# Fitting an antibody to a helix-turn-helix protein

The surface this antibody covered was a patch of helices and loops, where acidic side chains lay beside exposed hydrophobic ones. It belonged to a helix-turn-helix domain-containing protein from Alloscardovia omnicolens. Nothing here was measured: the structures were predicted, and each outcome came from comparing computed interfaces.

The target: MFNEEPHYELTVRRELSEFICTTTALMDSLVQHNQPERSSQNLLHEQRVQQLLNHIHTHFDETITLDSLAALISVSPSEVLRCFKAVIGLSPIRYVKNYRLHSAAHLLSDTDYPIRTVYEMCGFDDSSYFSKSFKEVYGKSPREYRSKQ

The starting antibody Fv: VH: DVQLQESGPSLVKPSQTLSLTCSVTGDSISKKRWSWIRKFPGNRLEYMGFVTRGGVTFYNPSLKSRISITRDTSKNQYYLDLNSVTTEDTATYYCANGYLEYWGQGTLVTVSA VL: DIVLTQSPATLSVTPGNSVSLSCRASQSYSNYFHWYQQKSHESPRLLIKYASFLESGIPSRFSGSGSGTDFTLSINSVETEDFGMYFCQQYGFMFATFGGGTKLEIK

Computed backbone of the complex, before any changes:
């Protein structure tokens, strides 16, 4: 039963997104570089970004805007943008798009859902935009990606 | 503030279809995922299923042949239909957002002859 | 399939004392783990998100901790308004599951 490679060992960091694993490693690196001098403001800043990431990773199929993220942590949209870019290196909206694409790639590989179902589950509204965006990131159309596994 | 309110019959006969409405105010249902949950006598909670922003539905496997979740974005409502009910379906039914962060007040539905 | 086992089933406490409620998952998944309070004739109230994030408007005497398979809700200096049912919940993209609940009652 567990003689095959346990999928949780291989995919614990890749169930929804390899981008999650990369982002998590970046956060850990930033914490480690700052470990000798943690101020309450630095801890608050890191806690805010983690809260935004938790929300995005669980709610990415919903409409997400700078305003909705700002409301989540009770700060201005400008502050969301500033702190998220400083820690993650991308705008929150671009991060959401990349996370949606990675989640779609996971579903394309692991399920036989129709392409429309996949992109709708991941928060895309438009087939053409999804296919273009997916190809920009993965180098293949969604159908091509699925057929190669 | 987002508010959810369940409505529908409080009594349903066995073998009939239980039909409930969730009315949502303060947010558009077309922007989010929405769920149905029930609580049985004895305090057991069961996640029944959800509908995504795009209208795709997912159901608890134990209910898949009997459950349907639909919505009407023009009325900002979503619905639960549970077919072929038995007395074991007696429960308090809740609507909630898809990630169970805010809930309706719940409605008790009794399935009895 | 993830099963959440809450313990104890009932916890009797004198107001002013501190308590911890346990929830164990049958397998490790993530920190997408919530705690809820439910009082008689009310809907569940979200207390803690993502194992440890206190929801807005929840008193600071509540805290959550844990990861992997073991999660804890702690209430420092229980107040009379805290008595009721407590549920843990874990979810992923396509699933959600609840624990069986812990009843917190006056001793």
């Amino acid at each position: 039963m567990f003689n095959e490679e346990p999928h949780y060992e291989l995919t614990v960091r890749r169930e929804l997104s390899e981008f999650i694993c990369t982002t998590t490693a970046l956060m850990d690196s930033l914490v480690q570089h700052n470990q000798p001098e943690r101020s309450s403001q630095n801890l608050l800043h890191e806690q805010r970004v983690q809260q935004l990431l938790n929300h995005i990773h669980t709610h990415f199929d919903e409409t997400i805007t700078l305003d909705s993220l700002a409301a989540l942590i009770s700060v201005s949209p400008s502050e969301v943008l500033r702190c998220f870019k400083a820690v993650i290196g991308l705008s929150p909206i671009r991060y959401v798009k990349n996370y949606r694409l990675h989640s779609a790639a996971h579903l394309l590989s692991d399920t036989d859902y129709p392409i429309r179902t996949v992109y709708e589950m991941c928060g895309f509204d438009d087939s053409s935009y999804f296919s273009k965006s997916f190809k920009e990131v993965y180098g293949k159309s969604p159908r091509e990606y699925r057929s190669k596994q | 503030d987002v508010q959810l309110q369940e409505s529908g019959p409080s009594l349903v006969k066995p073998s009939q279809t239980l039909s409930l409405t969730c009315s949502v105010t303060g947010d558009s249902i077309s922007k989010k995922r929405w769920s149905w949950i029930r609580k049985f006598p004895g305090n057991r909670l069961e996640y029944m299923g959800f509908v995504t922003r795009g209208g795709v539905t997912f159901y608890n496997p134990s209910l898949k042949s009997r459950i349907s979740i639909t919505r009407d974005t023009s009325k900002n409502q979503y619905y639960l239909d549970l077919n072929s009910v038995t007395t074991e379906d007696t429960a308090t039914y809740y609507c909630a957002n898809g990630y169970l962060e805010y809930w309706g007040q719940g409605t008790l539905v009794t399935v009895s002859a | 399939d993830i099963v959440l086992t809450q313990s104890p089933a009932t916890l009797s406490v004198t107001p002013g004392n501190s308590v911890s409620l346990s929830c164990r998952a049958s397998q490790s998944y993530s920190n997408y783990f919530h705690w809820y309070q439910q009082k008689s004739h009310e809907s569940p109230r979200l207390l803690i998100k993502y194992a440890s994030f206190l929801e807005s408007g929840i008193p600071s005497r509540f805290s959550g901790s844990g990861s992997g398979t073991d999660f804890t809700l702690s209430i420092n200096s229980v107040e009379t308004e805290d008595f009721g049912m407590y549920f843990c919940q874990q979810y992923g993209f396509m699933f959600a599951t609840f624990g069986g609940g812990t009843k917190l009652e006056i001793k």

Antibody residues carry H: for the heavy chain or L: for the light chain, and target residues have no prefix. Numbering is sequential along each chain.

## The acidic loop and its neighbors

We begin with R to G at position H:33, Y to W at L:50, F to M at L:93 and M to I at L:94. H:R33 had formed a salt bridge with D61, L:Y50 had hydrogen-bonded to T58, and both L:F93 and L:M94 had rested on M121. Predicted binding was far weaker, and the model found no reliable placement. Losing the salt bridge was one plausible cause among several.

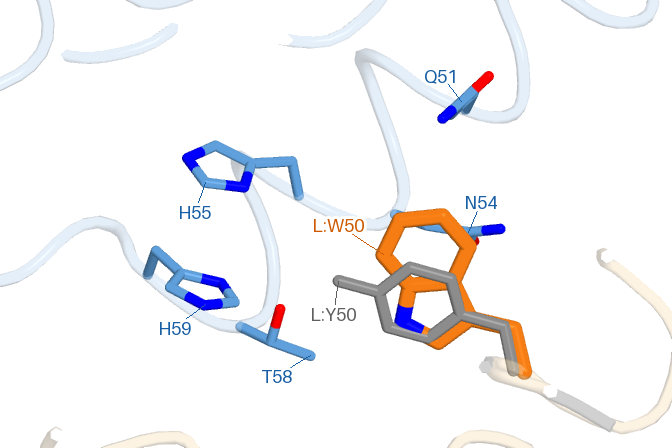
Y to W at L:50, laid onto the earlier pose near N54 and T58, with the old side chain gray, the new one orange and target residues blue. Only one of the repeated predictions is pictured each time, with dashes for its possible hydrogen bonds; the discussion ignores those that don't recur across predictions.

Again from the start came K to I at position H:31, T to N at H:52, G to N at H:54 and F to L at L:95. H:K31 had held T63, H:T52 and H:G54 had grazed D61 and E120 respectively, and L:F95 had lacked a lasting partner. The set was computed to be favorable and became the best design so far. H:I31 kept the backbone bond to T63, while new hydrogen bonds joined H:N52 to the E120 backbone, H:N54 to D125, and the L:L95 backbone to E9. These polar links probably helped, though no mutation was tested alone.

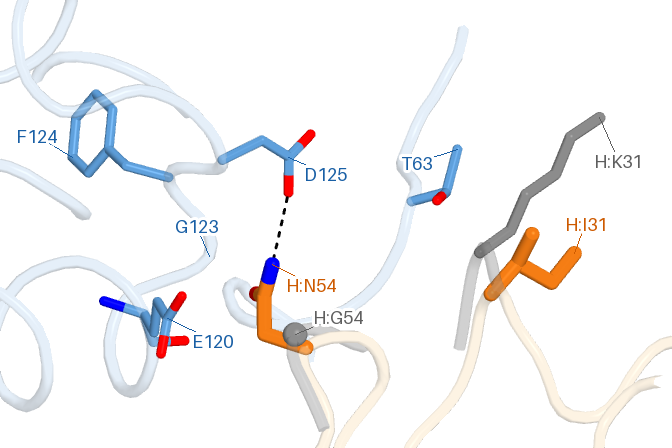
K to I at H:31 and G to N at H:54, with T63, E120 and D125.

On that base came I to L at position H:31, Y to L at both H:99 and L:50, and G to R at L:92. H:I31 had touched T63, both tyrosines had hydrogen-bonded to T58, H:Y99 also to D61, and the L:G92 backbone to R13. This was predicted to impair binding severely. The antibody shifted, and L:R92 lost R13. The leucines replacing the tyrosines still touched the helix but had no hydroxyls for hydrogen bonding, which may have contributed.

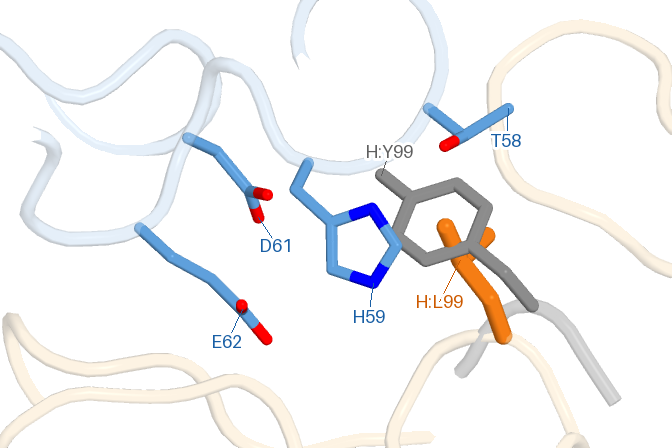
Y to L at H:99, with T58, H59, D61 and E62.

## Around the target's N-terminal region

The next design carried Y to K at position L:29, S to G at L:30, F to Y at L:53 and M to L at L:94. L:Y29 had lain against L10 and R13, L:S30 had brushed R13 and S17, L:F53 had met Q51, and L:M94 had touched Y8, E9 and M121. Predicted binding hardly changed, and the mutations were dropped. Contacts with R13 thinned while those with Q51 and M121 survived, suggesting a forgiving edge around R13.

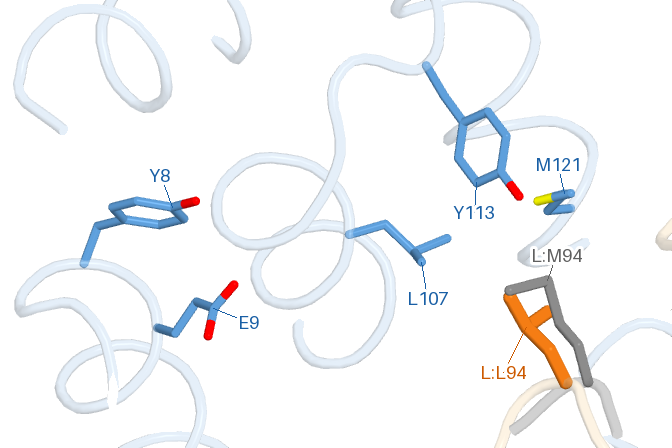
M to L at L:94, with Y8, E9 and M121.

Now take F to S at position H:58, where the ring had only skimmed Y8. Predicted binding was stronger, making this the best design so far. The serine made no lasting contact, but L:F93 settled against M121 and left L16 and S103. Removing a bulky, little-used ring may have let its neighbors fit better.

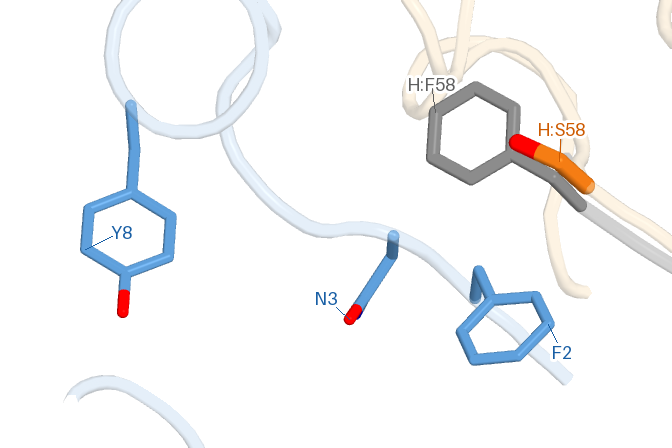
F to S at H:58, with F2, N3 and Y8.

With that serine kept, M to L at position L:94 returned alone, replacing a side chain that lay on E9 and M121. The computed effect was neutral. Leucine touched Y8 and M121 and bonded to E9 through its backbone, so either hydrophobic residue seemed to serve.

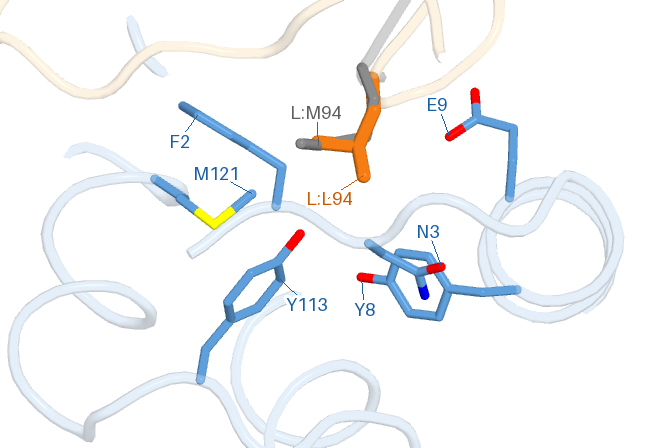
M to L at L:94, with Y8, E9, Y113 and M121.

G to D at position L:92 replaced a glycine that just reached R13. By the model, this design was about as likely to bind. The aspartate hydrogen-bonded to S17 and the antibody shifted, with no net benefit.

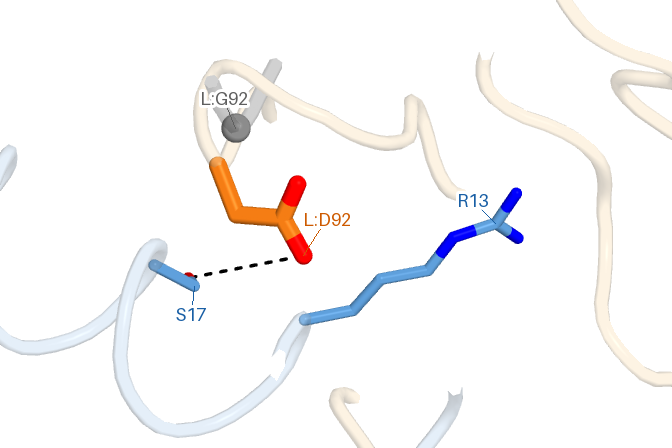
G to D at L:92 near R13 and S17, with the old binder laid onto the new pose.

## The central helix and its flanks

Next came R to K at position H:53, E to Y at H:101, Y to S at L:32 and F to G at L:93. H:R53 had paired with D125 and H:E101 with H59, while L:Y32 had covered H57 and T58, and L:F93 had covered F60 and M121. The combination was computed to be unfavorable. In a shifted pose, the new heavy-chain residues kept those partners, but the small light-chain residues made only glancing contact. Stripping away the two rings was the likelier cost.

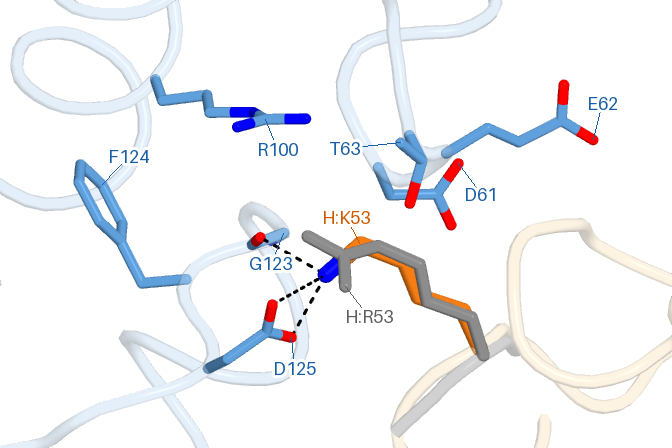
R to K at H:53, with D61, R100, G123 and D125.

S to L at position H:58 replaced a serine with no steady partner. The result was less likely to bind, by the model. Leucine reached F2, and L:F53 lost Q51. Since serine had outperformed both leucine and phenylalanine, hydrophobic bulk appeared to suit this spot poorly.

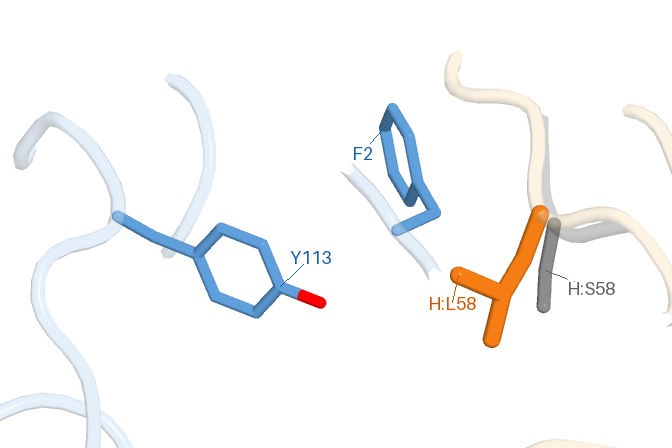
S to L at H:58, with F2 and Y113.

Another design combined S to T at position H:58, S to R at L:30, Y to W at L:32 and Y to E at L:50. Neither serine had held the target, whereas L:Y32 had hydrogen-bonded to H57 and L:Y50 to T58. Predicted binding was weaker. The pose moved, L:R30 bonded to target Y99, and L:E50 bonded to N54. L:W32 still covered H57 and T58, but both tyrosine hydrogen bonds were gone, perhaps outweighing the gains.

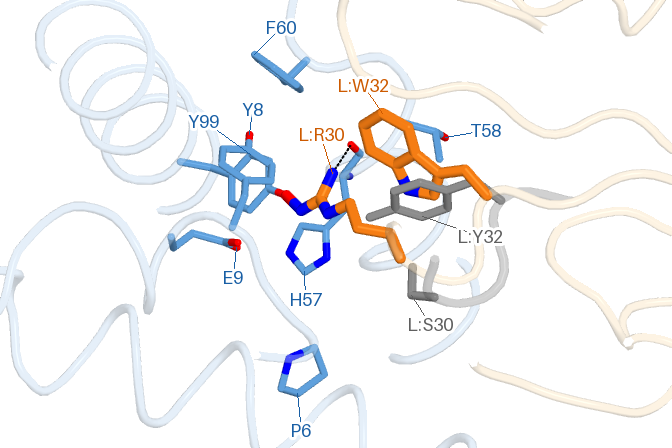
Y to W at L:32 and S to R at L:30, with target H57, T58 and Y99.

S to T at position L:30 added a methyl group to that unengaged serine. Predicted binding stayed level. Threonine hydrogen-bonded to S17, but an exposed bond may do little more than replace one to water.

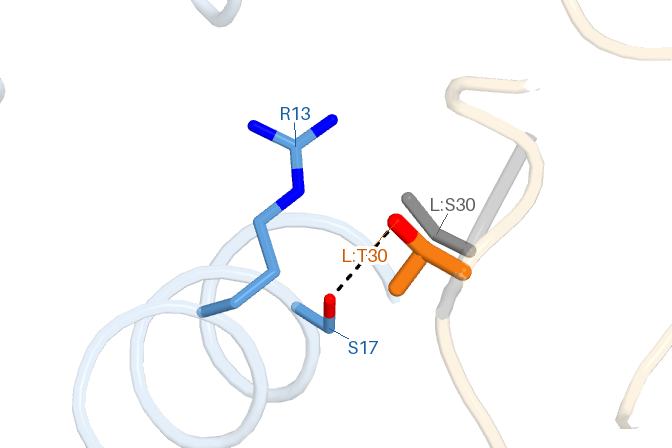
S to T at L:30, with R13 and S17.

Consider Y to T at position H:99, where tyrosine had spanned T58, H59 and E62 and bonded to D61 and the T58 backbone. The model saw little difference. Threonine kept touching T58 and hydrogen-bonded to H59, while L:Y91 gained a bond to the T58 backbone. These replacements may have made up for the ring, though tyrosine stayed in the best design so far.

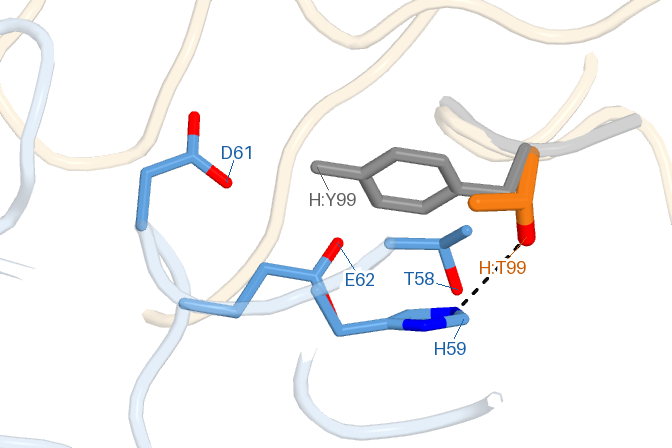
Y to T at H:99, with T58, H59, D61 and E62.

Then came R to T at position H:33, T to N at H:57, Y to F at L:50 and G to E at L:92. H:R33 had held D61 and L:Y50 had bonded to T58, while L:G92 had grazed R13 and H:T57 had no regular contact. This was computed to be highly unfavorable, leaving no dependable pose. The missing positive charge and hydroxyl were both reasonable suspects.

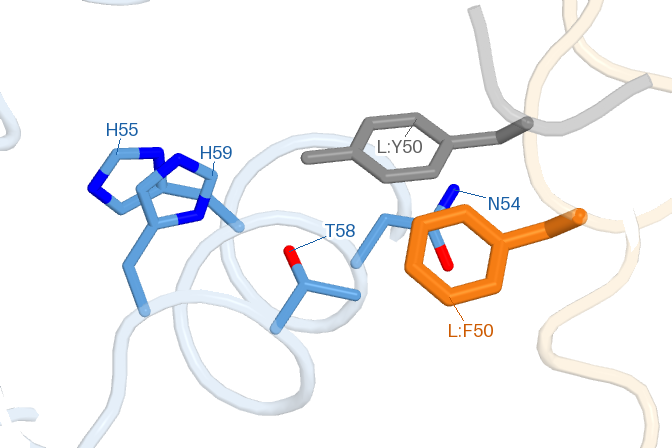
Y to F at L:50, with N54, H55, T58 and H59.

## Between D61 and D125

R to K at position H:53 was now tried alone. Arginine had bonded to the D61 and G123 backbones and formed a salt bridge with D125, close to the like charge of R100. The mutation was predicted to improve binding, giving a new best design so far. Lysine kept the D125 bridge and G123 bond and lay along D61, E62 and T63. R100 remained close, so a better fit of the slimmer side chain seemed likelier than escape from repulsion. The earlier loss with this lysine presumably came from the accompanying mutations.

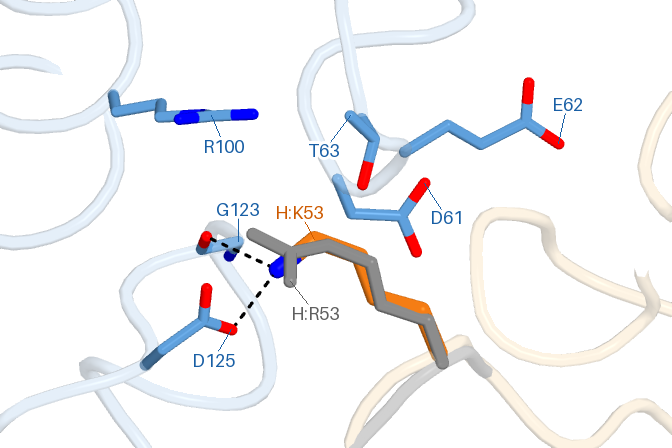
R to K at H:53, with D61, E62, T63, R100, G123 and D125.

To this were added R to D at position H:33, N to L at H:54, S to Q at H:58 and Y to I at L:91. H:R33 had paired with D61 and H:N54 with D125, while the other two had little or no contact. By the model, binding became far less likely. The antibody adopted a different pose, with H:D33 bonding to target Y99 and H:L54 against F60, D61 and C122. An acid facing D61 may have repelled the loop that arginine had anchored.

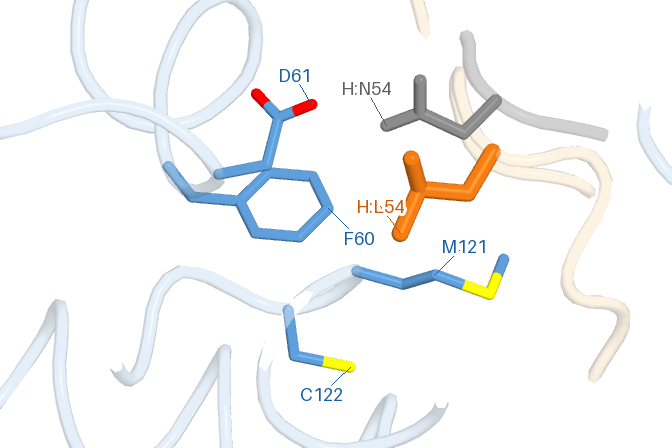
N to L at H:54 near F60, D61 and C122, with the old binder laid onto the new pose.

## The light-chain rim

S to R at position L:28 changed a residue with no stable target contact. Predicted binding was essentially unchanged. Arginine found no partner either, which probably explained the indifference, and it was not kept.

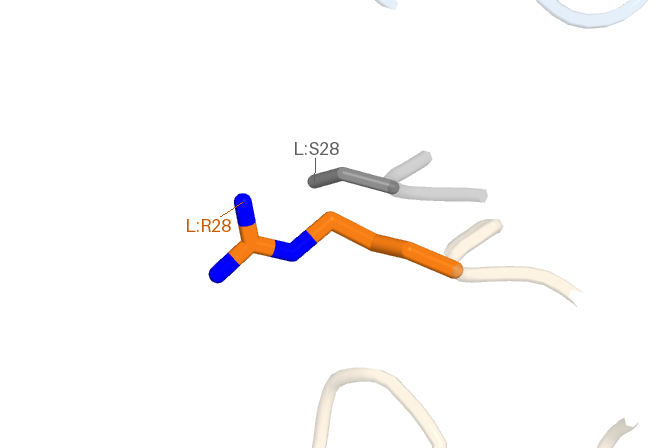
S to R at L:28, with no target residue near enough to draw.

A further design joined R to G at position H:33, S to D at H:58, Y to R at L:29 and Y to K at L:91. H:R33 had bridged to D61, H:S58 had been free, L:Y29 had covered L10 and R13, and L:Y91 had brushed R13. Predicted binding was much weaker. In the shifted pose, H:G33 kept the backbone bond to E62 but lost the salt bridge, and the other new residues held nothing steadily. Every design lacking H:R33 had fared very poorly, although each carried other mutations too.

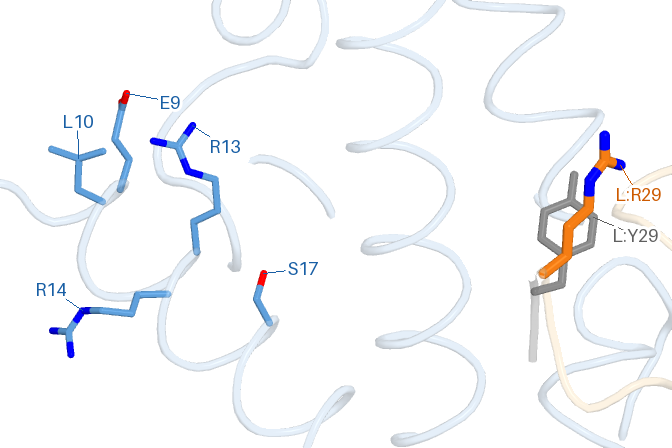
Y to R at L:29, with E9, L10, R13 and S17.

## The whole interface

The best design overall came from the lone R to K mutation at H:53. It also carried H:I31, H:N52, H:N54, H:S58 and L:L95. Its interface was confidently modelled, and its predicted binding was far stronger than at the start.

Its sequence: VH: DVQLQESGPSLVKPSQTLSLTCSVTGDSISIKRWSWIRKFPGNRLEYMGFVNKNGVTSYNPSLKSRISITRDTSKNQYYLDLNSVTTEDTATYYCANGYLEYWGQGTLVTVSA VL: DIVLTQSPATLSVTPGNSVSLSCRASQSYSNYFHWYQQKSHESPRLLIKYASFLESGIPSRFSGSGSGTDFTLSINSVETEDFGMYFCQQYGFMLATFGGGTKLEIK

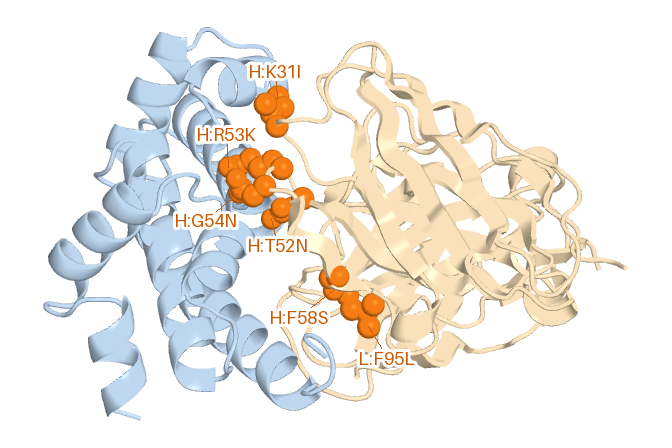
The final complex, with the target pale blue, the binder pale orange and side chains that differ from the start as orange spheres.

So what did this target want? The predictions favored positive charges facing its loop aspartates, with arginine at H:33 for D61 and lysine at H:53 for D125. Asparagines at H:52 and H:54 added hydrogen bonds nearby, although their benefit was seen only within a group. The favored designs kept tyrosines at L:32 and L:50 against the helix around T58, and phenylalanine at L:93 over F60 and M121. H:99 accepted tyrosine or threonine, L:94 accepted methionine or leucine, and H:58 did best with a small serine.

The predictions argued against hydrophobic bulk at H:58 and, with less certainty about individual causes, against removing H:R33 or those light-chain aromatics. Extra hydrogen bonds to S17 at the rim brought no computed gain.